# Editing a nanobody against a clostridial glutaredoxin domain-containing protein

Target, a glutaredoxin domain-containing protein from Clostridia: MDLINKFLGQEINITIYTSDTCTDCQAAKRFFSERGIDVNYKNIAEEKNREELKNKHGRMAVPTIIIGDKAILGFVDNKAQIIKLLRL

Starting nanobody, numbered sequentially along the chain: QVQLVESGGGLVQAGGSLRLSCAASERTLSDYNMGWFRQAPGKEREFVAAIASKEDITDYADSVKGRFTISRDNNKNTISLQMNSLKPEDTAVYYCAAQSGSYYDWDVEGFDHWGQGTQVTVSS

Computed backbone of the complex, before any changes:
Amino acid sequence: MDLINKFLGQEINITIYTSDTCTDCQAAKRFFSERGIDVNYKNIAEEKNREELKNKHGRMAVPTIIIGDKAILGFVDNKAQIIKLLRL
Amino acid sequence: QVQLVESGGGLVQAGGSLRLSCAASERTLSDYNMGWFRQAPGKEREFVAAIASKEDITDYADSVKGRFTISRDNNKNTISLQMNSLKPEDTAVYYCAAQSGSYYDWDVEGFDHWGQGTQVTVSS
Repeated sequence: MDLINKFLGQEINITIYTSDTCTDCQAAKRFFSERGIDVNYKNIAEEKNREELKNKHGRMAVPTIIIGDKAILGFVDNKAQIIKLLRL
Repeated sequence: QVQLVESGGGLVQAGGSLRLSCAASERTLSDYNMGWFRQAPGKEREFVAAIASKEDITDYADSVKGRFTISRDNNKNTISLQMNSLKPEDTAVYYCAAQSGSYYDWDVEGFDHWGQGTQVTVSS
């Protein structure tokens, strides 16, 4: 049983807009996967995900990481902020 | 270095069409995400269209969807913007831009290399 996944998954929704060739996106996927954290990934190859990203978050950029109500552009540069928000 | 040169701008009547091209003289464009931006006098440069380098992804500003088509020709090392049903509000300097690297940020700040621009004027 993954203690972080149980604690986090019950309290915080995480959504990440991604693409297949985005290496910063791959780093984010590895980070969350290694820690057993459930993430809703939305690939921008699908038009509905591109339109959602633009309409809700105002910028067509990946990775865009949604933690609760907060939107974070980029993973590697914001890793410390993400760790803090998720109490990791 | 990527050096980008736009061509195909000019004067056209409303309802008409133009085809813009963007070429690089030193590097292949096939490895770059490419975009078209435009800037009217007194306004900020705005996104028009983008095409990914390695994925089947294109995107357009809402104001041009259905009228403009971005395409890539790897044999000629160019990208193009077909502009149909042109309106006076499409009048602007149009810039080709290239994004190196392995992520997508299709805002102005995400593009590293820019052409000099080509004027498009749509008369009523």

All structures and outcomes here are computed, and none has been confirmed by experiment.

1. The binder's CDR3 residue Tyr104 rests against target Ser19, Ile44 and Val62, hydrogen-bonding backbone to backbone with Val62, while binder Asp107 touches target Arg59. Would p.Tyr104Arg/p.Asp107Arg make predicted binding worse or better? Worse. No reliable complex emerges. Charge on a largely nonpolar patch, or repulsion from Arg59, could be responsible.

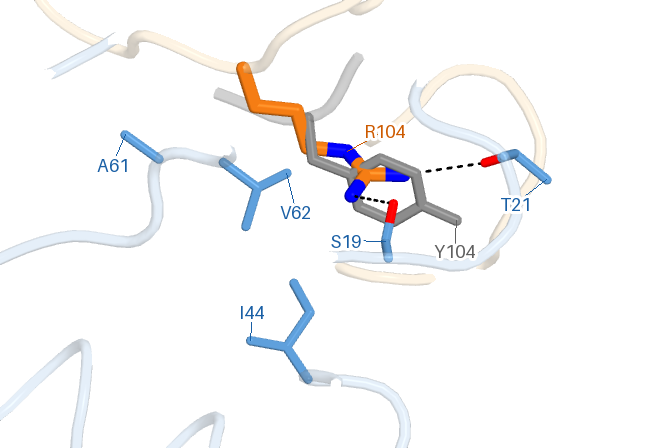
The p.Tyr104Arg edit by target Ile44 and Val62, with the old side chain gray, the new one orange and target residues blue. Throughout, dashed lines are the polar contacts of just the one model drawn; the text goes by what most predictions agree on, which may be fewer bonds.

2. In CDR2, binder Ile57 contacts target Ile44, Ala45 and Arg50, and Tyr104 sits as before. In what direction, if any, would p.Ile57Val/p.Tyr104Asp move predicted binding? Downward. The binder's placement becomes uncertain. Valine may underfill its site, or aspartate may be costly to bury.

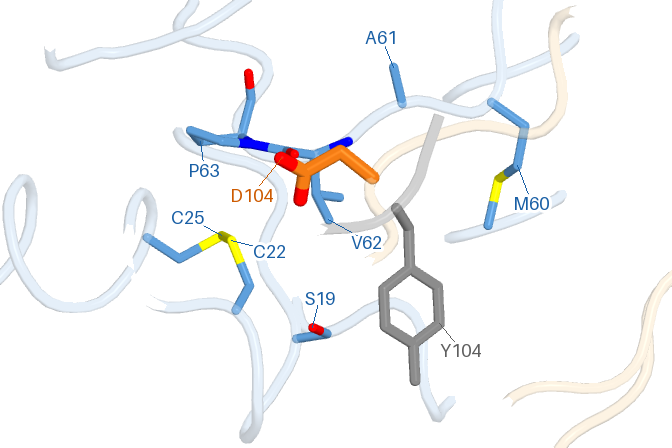
The p.Tyr104Asp edit, overlaid on the earlier pose, near target Ser19 and Val62.

3. Binder Tyr103 only grazes target Cys22 and Val62, beside the more engaged Tyr104. What verdict would you give p.Tyr103Thr/p.Tyr104Arg? Unfavourable; predicted binding goes down. The pose is again unreliable. The recurring Arg104 is a suspect, though it never appears alone.

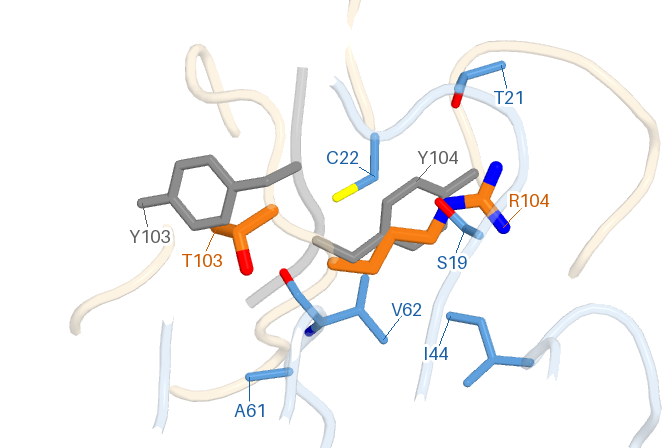
The p.Tyr103Thr/p.Tyr104Arg edits, overlaid on the earlier pose, near target Cys22, Ile44 and Val62.

4. How does p.Asp107Glu, at the binder residue lying against target Arg59, change predicted affinity? It probably leaves it unchanged, and the start remains the current lead. Glutamate keeps that contact, and binder Tyr104 gains a hydrogen bond to target Thr21. Either acid seems to suit the neighbouring positive charge.

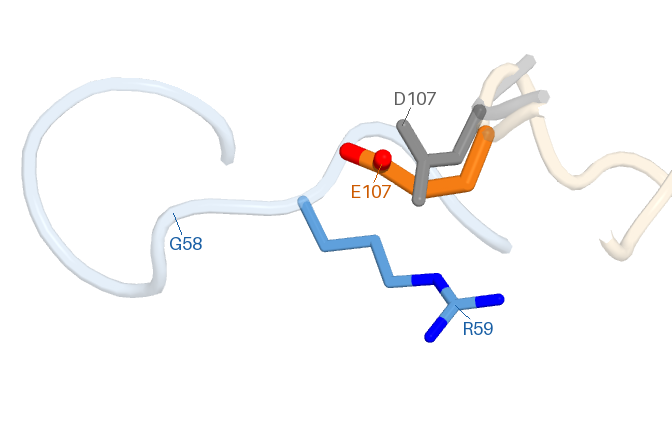
The p.Asp107Glu edit beside target Gly58 and Arg59.

5. Binder Glu55, in CDR2, hydrogen-bonds to the backbone of target Asp20 and Thr21, despite Asp20's like charge. Does p.Glu55Met improve predicted binding, or is it a liability? It's a liability. No dependable pose is found. Methionine removes the repulsion but cannot replace the carboxylate's hydrogen bonds, which apparently matter more.

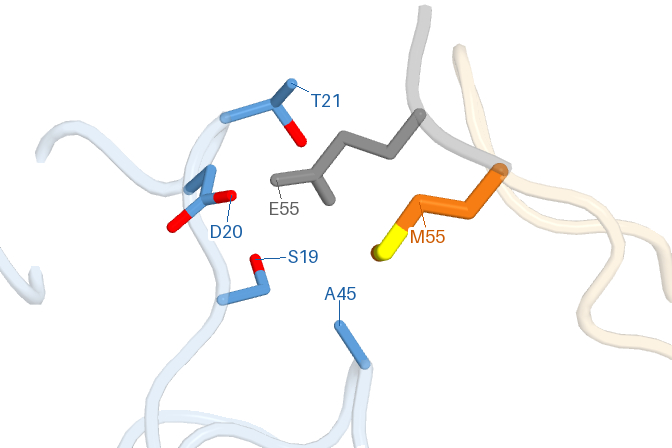
The p.Glu55Met edit beside target Ser19, Asp20 and Thr21.

6. Binder Tyr103 brushes target Cys22 and Val62, and Tyr104 covers Ser19, Ile44 and Val62. Would p.Tyr103Arg/p.Tyr104Asp make the modelled binding worse or better? Worse. The docking is unresolved. Every design with a charge at 104 has lost ground, suggesting a nonpolar preference, although each carries another edit.

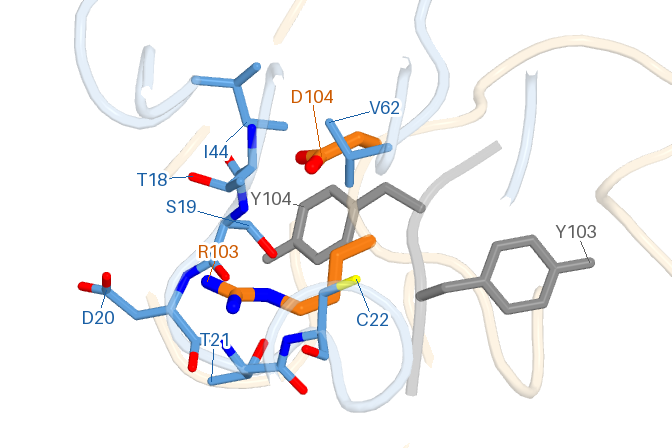
The p.Tyr103Arg/p.Tyr104Asp edits, overlaid on the earlier pose, near target Cys22, Ile44 and Val62.

7. Binder Met34, in CDR1, has no steady target contact, while Ser102, in CDR3, hydrogen-bonds to target Thr23 through backbone and side chain. Which way, if any, would p.Met34Val/p.Ser102Arg move predicted binding? Upward, and this design becomes the current lead. Val34 stays off the interface, and Arg102 leans on Thr23 without those bonds. The contacts do not explain the gain, and neither edit can be credited alone.

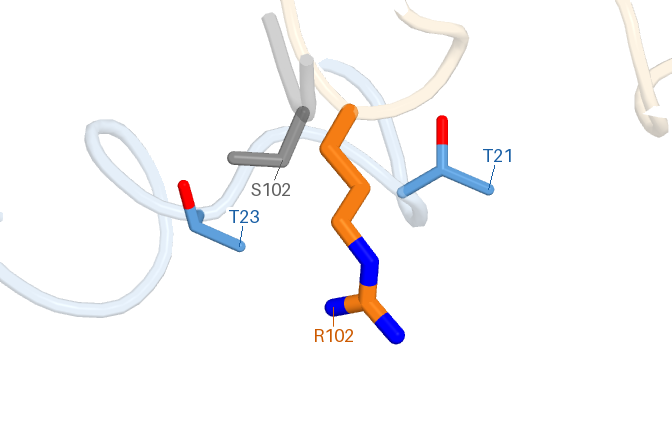
The p.Ser102Arg edit beside target Thr21 and Thr23.

8. Binder Glu55 still grips the backbone of target Asp20 and Thr21. What verdict would you give p.Glu55Asp? Unfavourable; predicted binding falls. Aspartate hydrogen-bonds to Thr21 but loses Asp20 and the bonds to the loop's backbone. One methylene shorter, it probably lacks the reach.

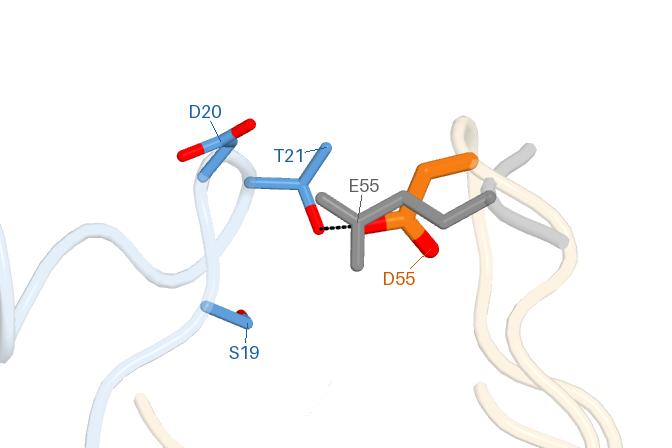
The p.Glu55Asp edit beside target Ser19, Asp20 and Thr21.

9. With binder Glu55 on that same loop and Asp107 against target Arg59, how does p.Glu55Asp/p.Asp107Gly change predicted affinity? It probably lowers it. Asp55 merely touches target Thr21, and Gly107 makes no lasting contact. Since Asp55 is unfavourable alone, glycine's share is unclear.

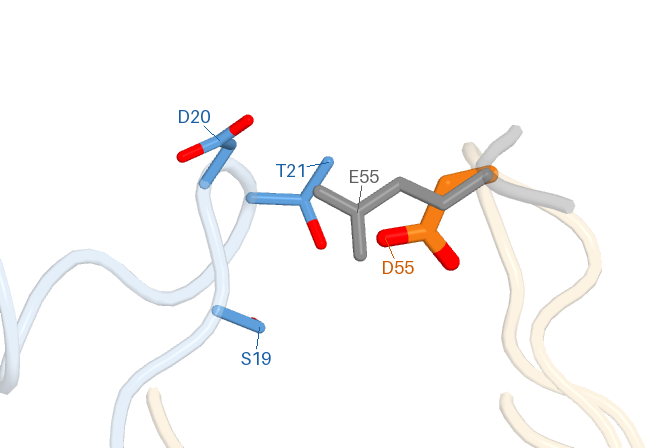
The p.Glu55Asp edit of this pair, near target Asp20 and Thr21.

10. Binder Ile57 nestles against target Ile44, Ala45 and Arg50. Does p.Ile57Leu improve predicted binding, or is it a liability? It's a liability. Leucine keeps Ile44 and Arg50 but misses Ala45, and binder Glu55 lets go of target Asp20. The two isomers branch differently, so shape seems to count alongside hydrophobicity.

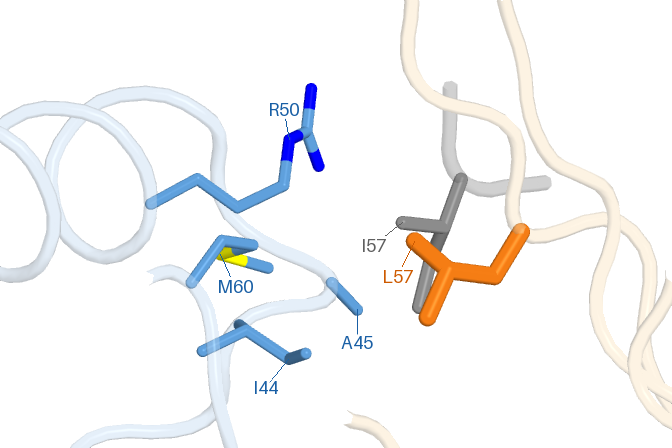
The p.Ile57Leu edit among target Ile44, Ala45 and Arg50.

11. Binder Tyr104 still spans target Ser19, Ile44 and Val62. Would p.Tyr104Ile make predicted binding worse or better? Far better, and the edit joins the current lead. Isoleucine gives up Ser19 but keeps Ile44, Val62 and the backbone hydrogen bond, while binder Asp59 gains a salt bridge to target Arg50. A compact aliphatic group probably fits this patch more snugly than a ring.

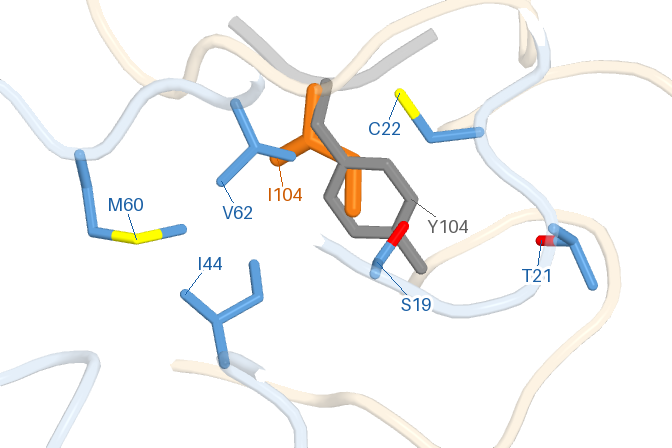
The p.Tyr104Ile edit near target Ser19, Ile44 and Val62.

12. Binder Gly101, in CDR3, skims target Thr21, Cys22 and Thr23, and Asp107 meets target Arg59. In what direction, if any, would p.Gly101Thr/p.Asp107Leu move predicted binding? Sharply downward. No trustworthy pose remains. Branched threonine may distort the loop, or leucine may forfeit an attraction to Arg59.

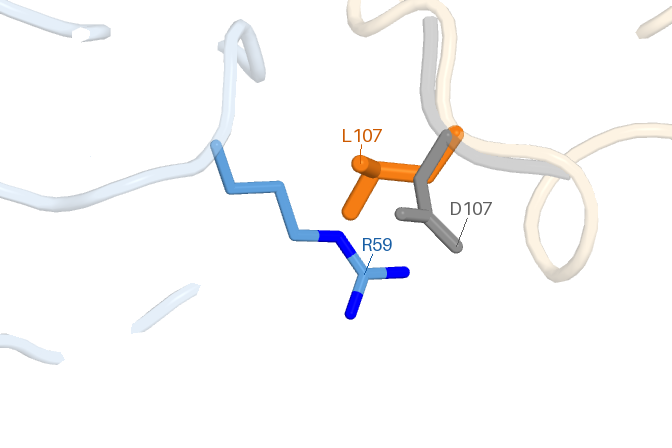
The p.Asp107Leu edit, overlaid on the earlier pose, beside target Arg59.

13. Binder Asp59, in CDR2, forms salt bridges with target Arg50 and Lys54, while Gly101 lies lightly along target Thr21 to Thr23. What verdict would you give p.Asp59Gly/p.Gly101Asp? Neutral; predicted binding is about flat, and the current lead stands. Gly59 loses contact and Asp101 remains peripheral. The binder's framework residue Asp62 now pairs with target Lys54, perhaps compensating.

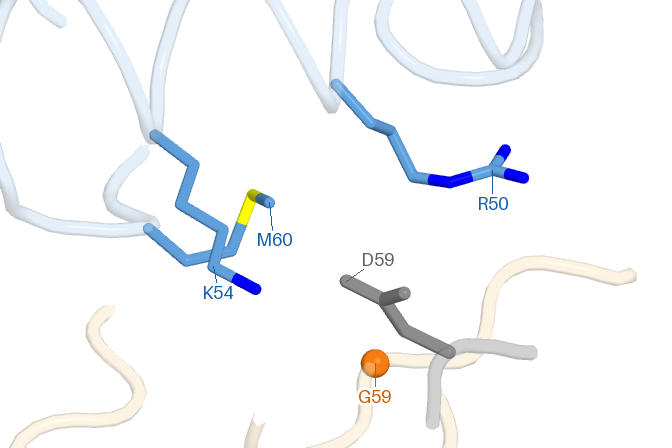
The p.Asp59Gly edit near target Arg50, Lys54 and Met60.

14. Binder Ala52, in CDR2, has no steady target contact, and Ile57 now touches target Ile44 and Ala45. How does p.Ala52Ile/p.Ile57Trp change predicted affinity? It probably raises it, and both edits enter the current lead. Ile52 stays clear of the target, while Trp57 covers Ile44, Ala45 and Arg50. Binder Gly101 gains a backbone hydrogen bond to target Thr23, and Arg102 a salt bridge to target Asp77. The broad indole plausibly helps, but Ile52 could also be shaping the loop.

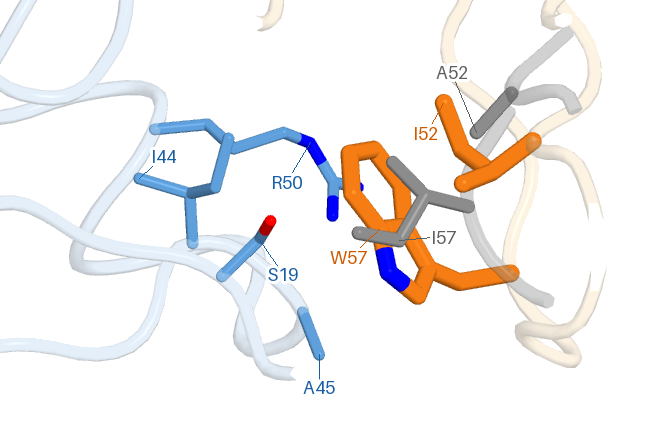
The p.Ala52Ile/p.Ile57Trp edits near target Ile44, Ala45 and Arg50.

15. Binder Asp59 pairs with target Arg50, and Arg102 pairs with target Asp77 while bonding backbone to backbone with Thr23 and Asp24. Does p.Asp59Tyr/p.Arg102Tyr improve predicted binding, or is it a liability? It's a severe liability. Tyr59 lies against target Met60, and Tyr102 retains backbone bonds, but both salt bridges disappear. Because an earlier design tolerates losing Asp59, the likelier culprits are tyrosine's bulk or the loss of Arg102.

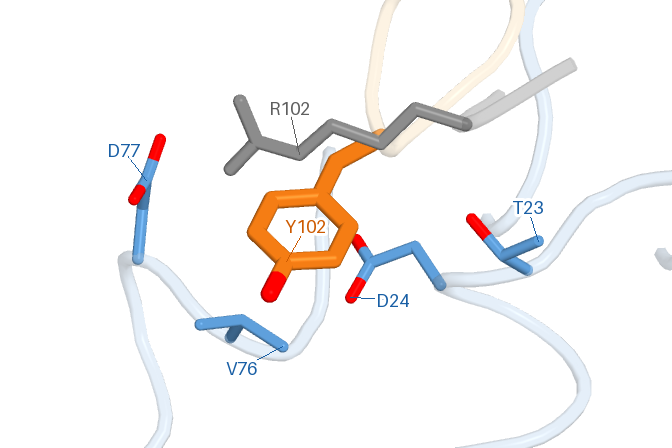
The p.Arg102Tyr edit near target Thr23, Asp24 and Asp77.

16. Binder Ile104 sits against target Ile44 and Val62. Would p.Ile104Trp make predicted binding worse or better? Worse, so the current lead is kept. Tryptophan holds Val62 and its backbone bond but trades Ile44 for Ser19, Thr21 and Cys22, and binder Gly101 loses its bond to target Thr23. The large ring probably nudges CDR3 out of position.

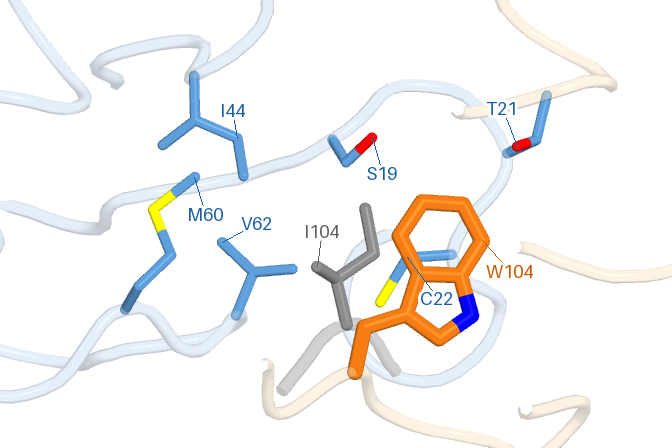
The p.Ile104Trp edit among target Ser19, Thr21, Cys22, Ile44 and Val62.

The best overall is design 14, carrying p.Met34Val/p.Ala52Ile/p.Ile57Trp/p.Ser102Arg/p.Tyr104Ile. Its interface is confidently modelled, and it is predicted to bind far better than the start.

Final sequence: QVQLVESGGGLVQAGGSLRLSCAASERTLSDYNVGWFRQAPGKEREFVAAIISKEDWTDYADSVKGRFTISRDNNKNTISLQMNSLKPEDTAVYYCAAQSGRYIDWDVEGFDHWGQGTQVTVSS

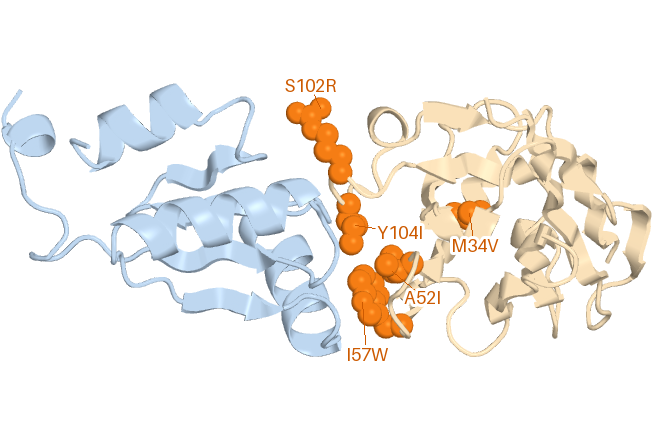
The final complex, with the target pale blue, the binder pale orange and side chains that differ from the start as orange spheres.

The predictions favor a compact hydrophobic side chain at binder position 104, against target Ile44 and Val62, and a full-length glutamate at 55 to hydrogen-bond with the target's Ser19 to Thr21 loop. These have the clearest support from single edits. Tryptophan at 57, across target Ile44, Ala45 and Arg50, and arginine at 102, reaching target Asp77, are also favored, though each arrives with a partner edit.

In the model, the backbone of binder residues 101, 102, 104 and 106 anchors CDR3 to target Thr23, Asp24, Val62 and Met60. Binder Asp105, Asp107 and Glu109 surround target Arg59, with glutamate serving about as well at 107. Binder Asp59 appears more dispensable.

The predictions argue against methionine or aspartate at 55, leucine at 57 and tryptophan at 104. On evidence from paired edits only, they also discourage charge at 104, removing the acid at 107, and tyrosines at 59 and 102 together.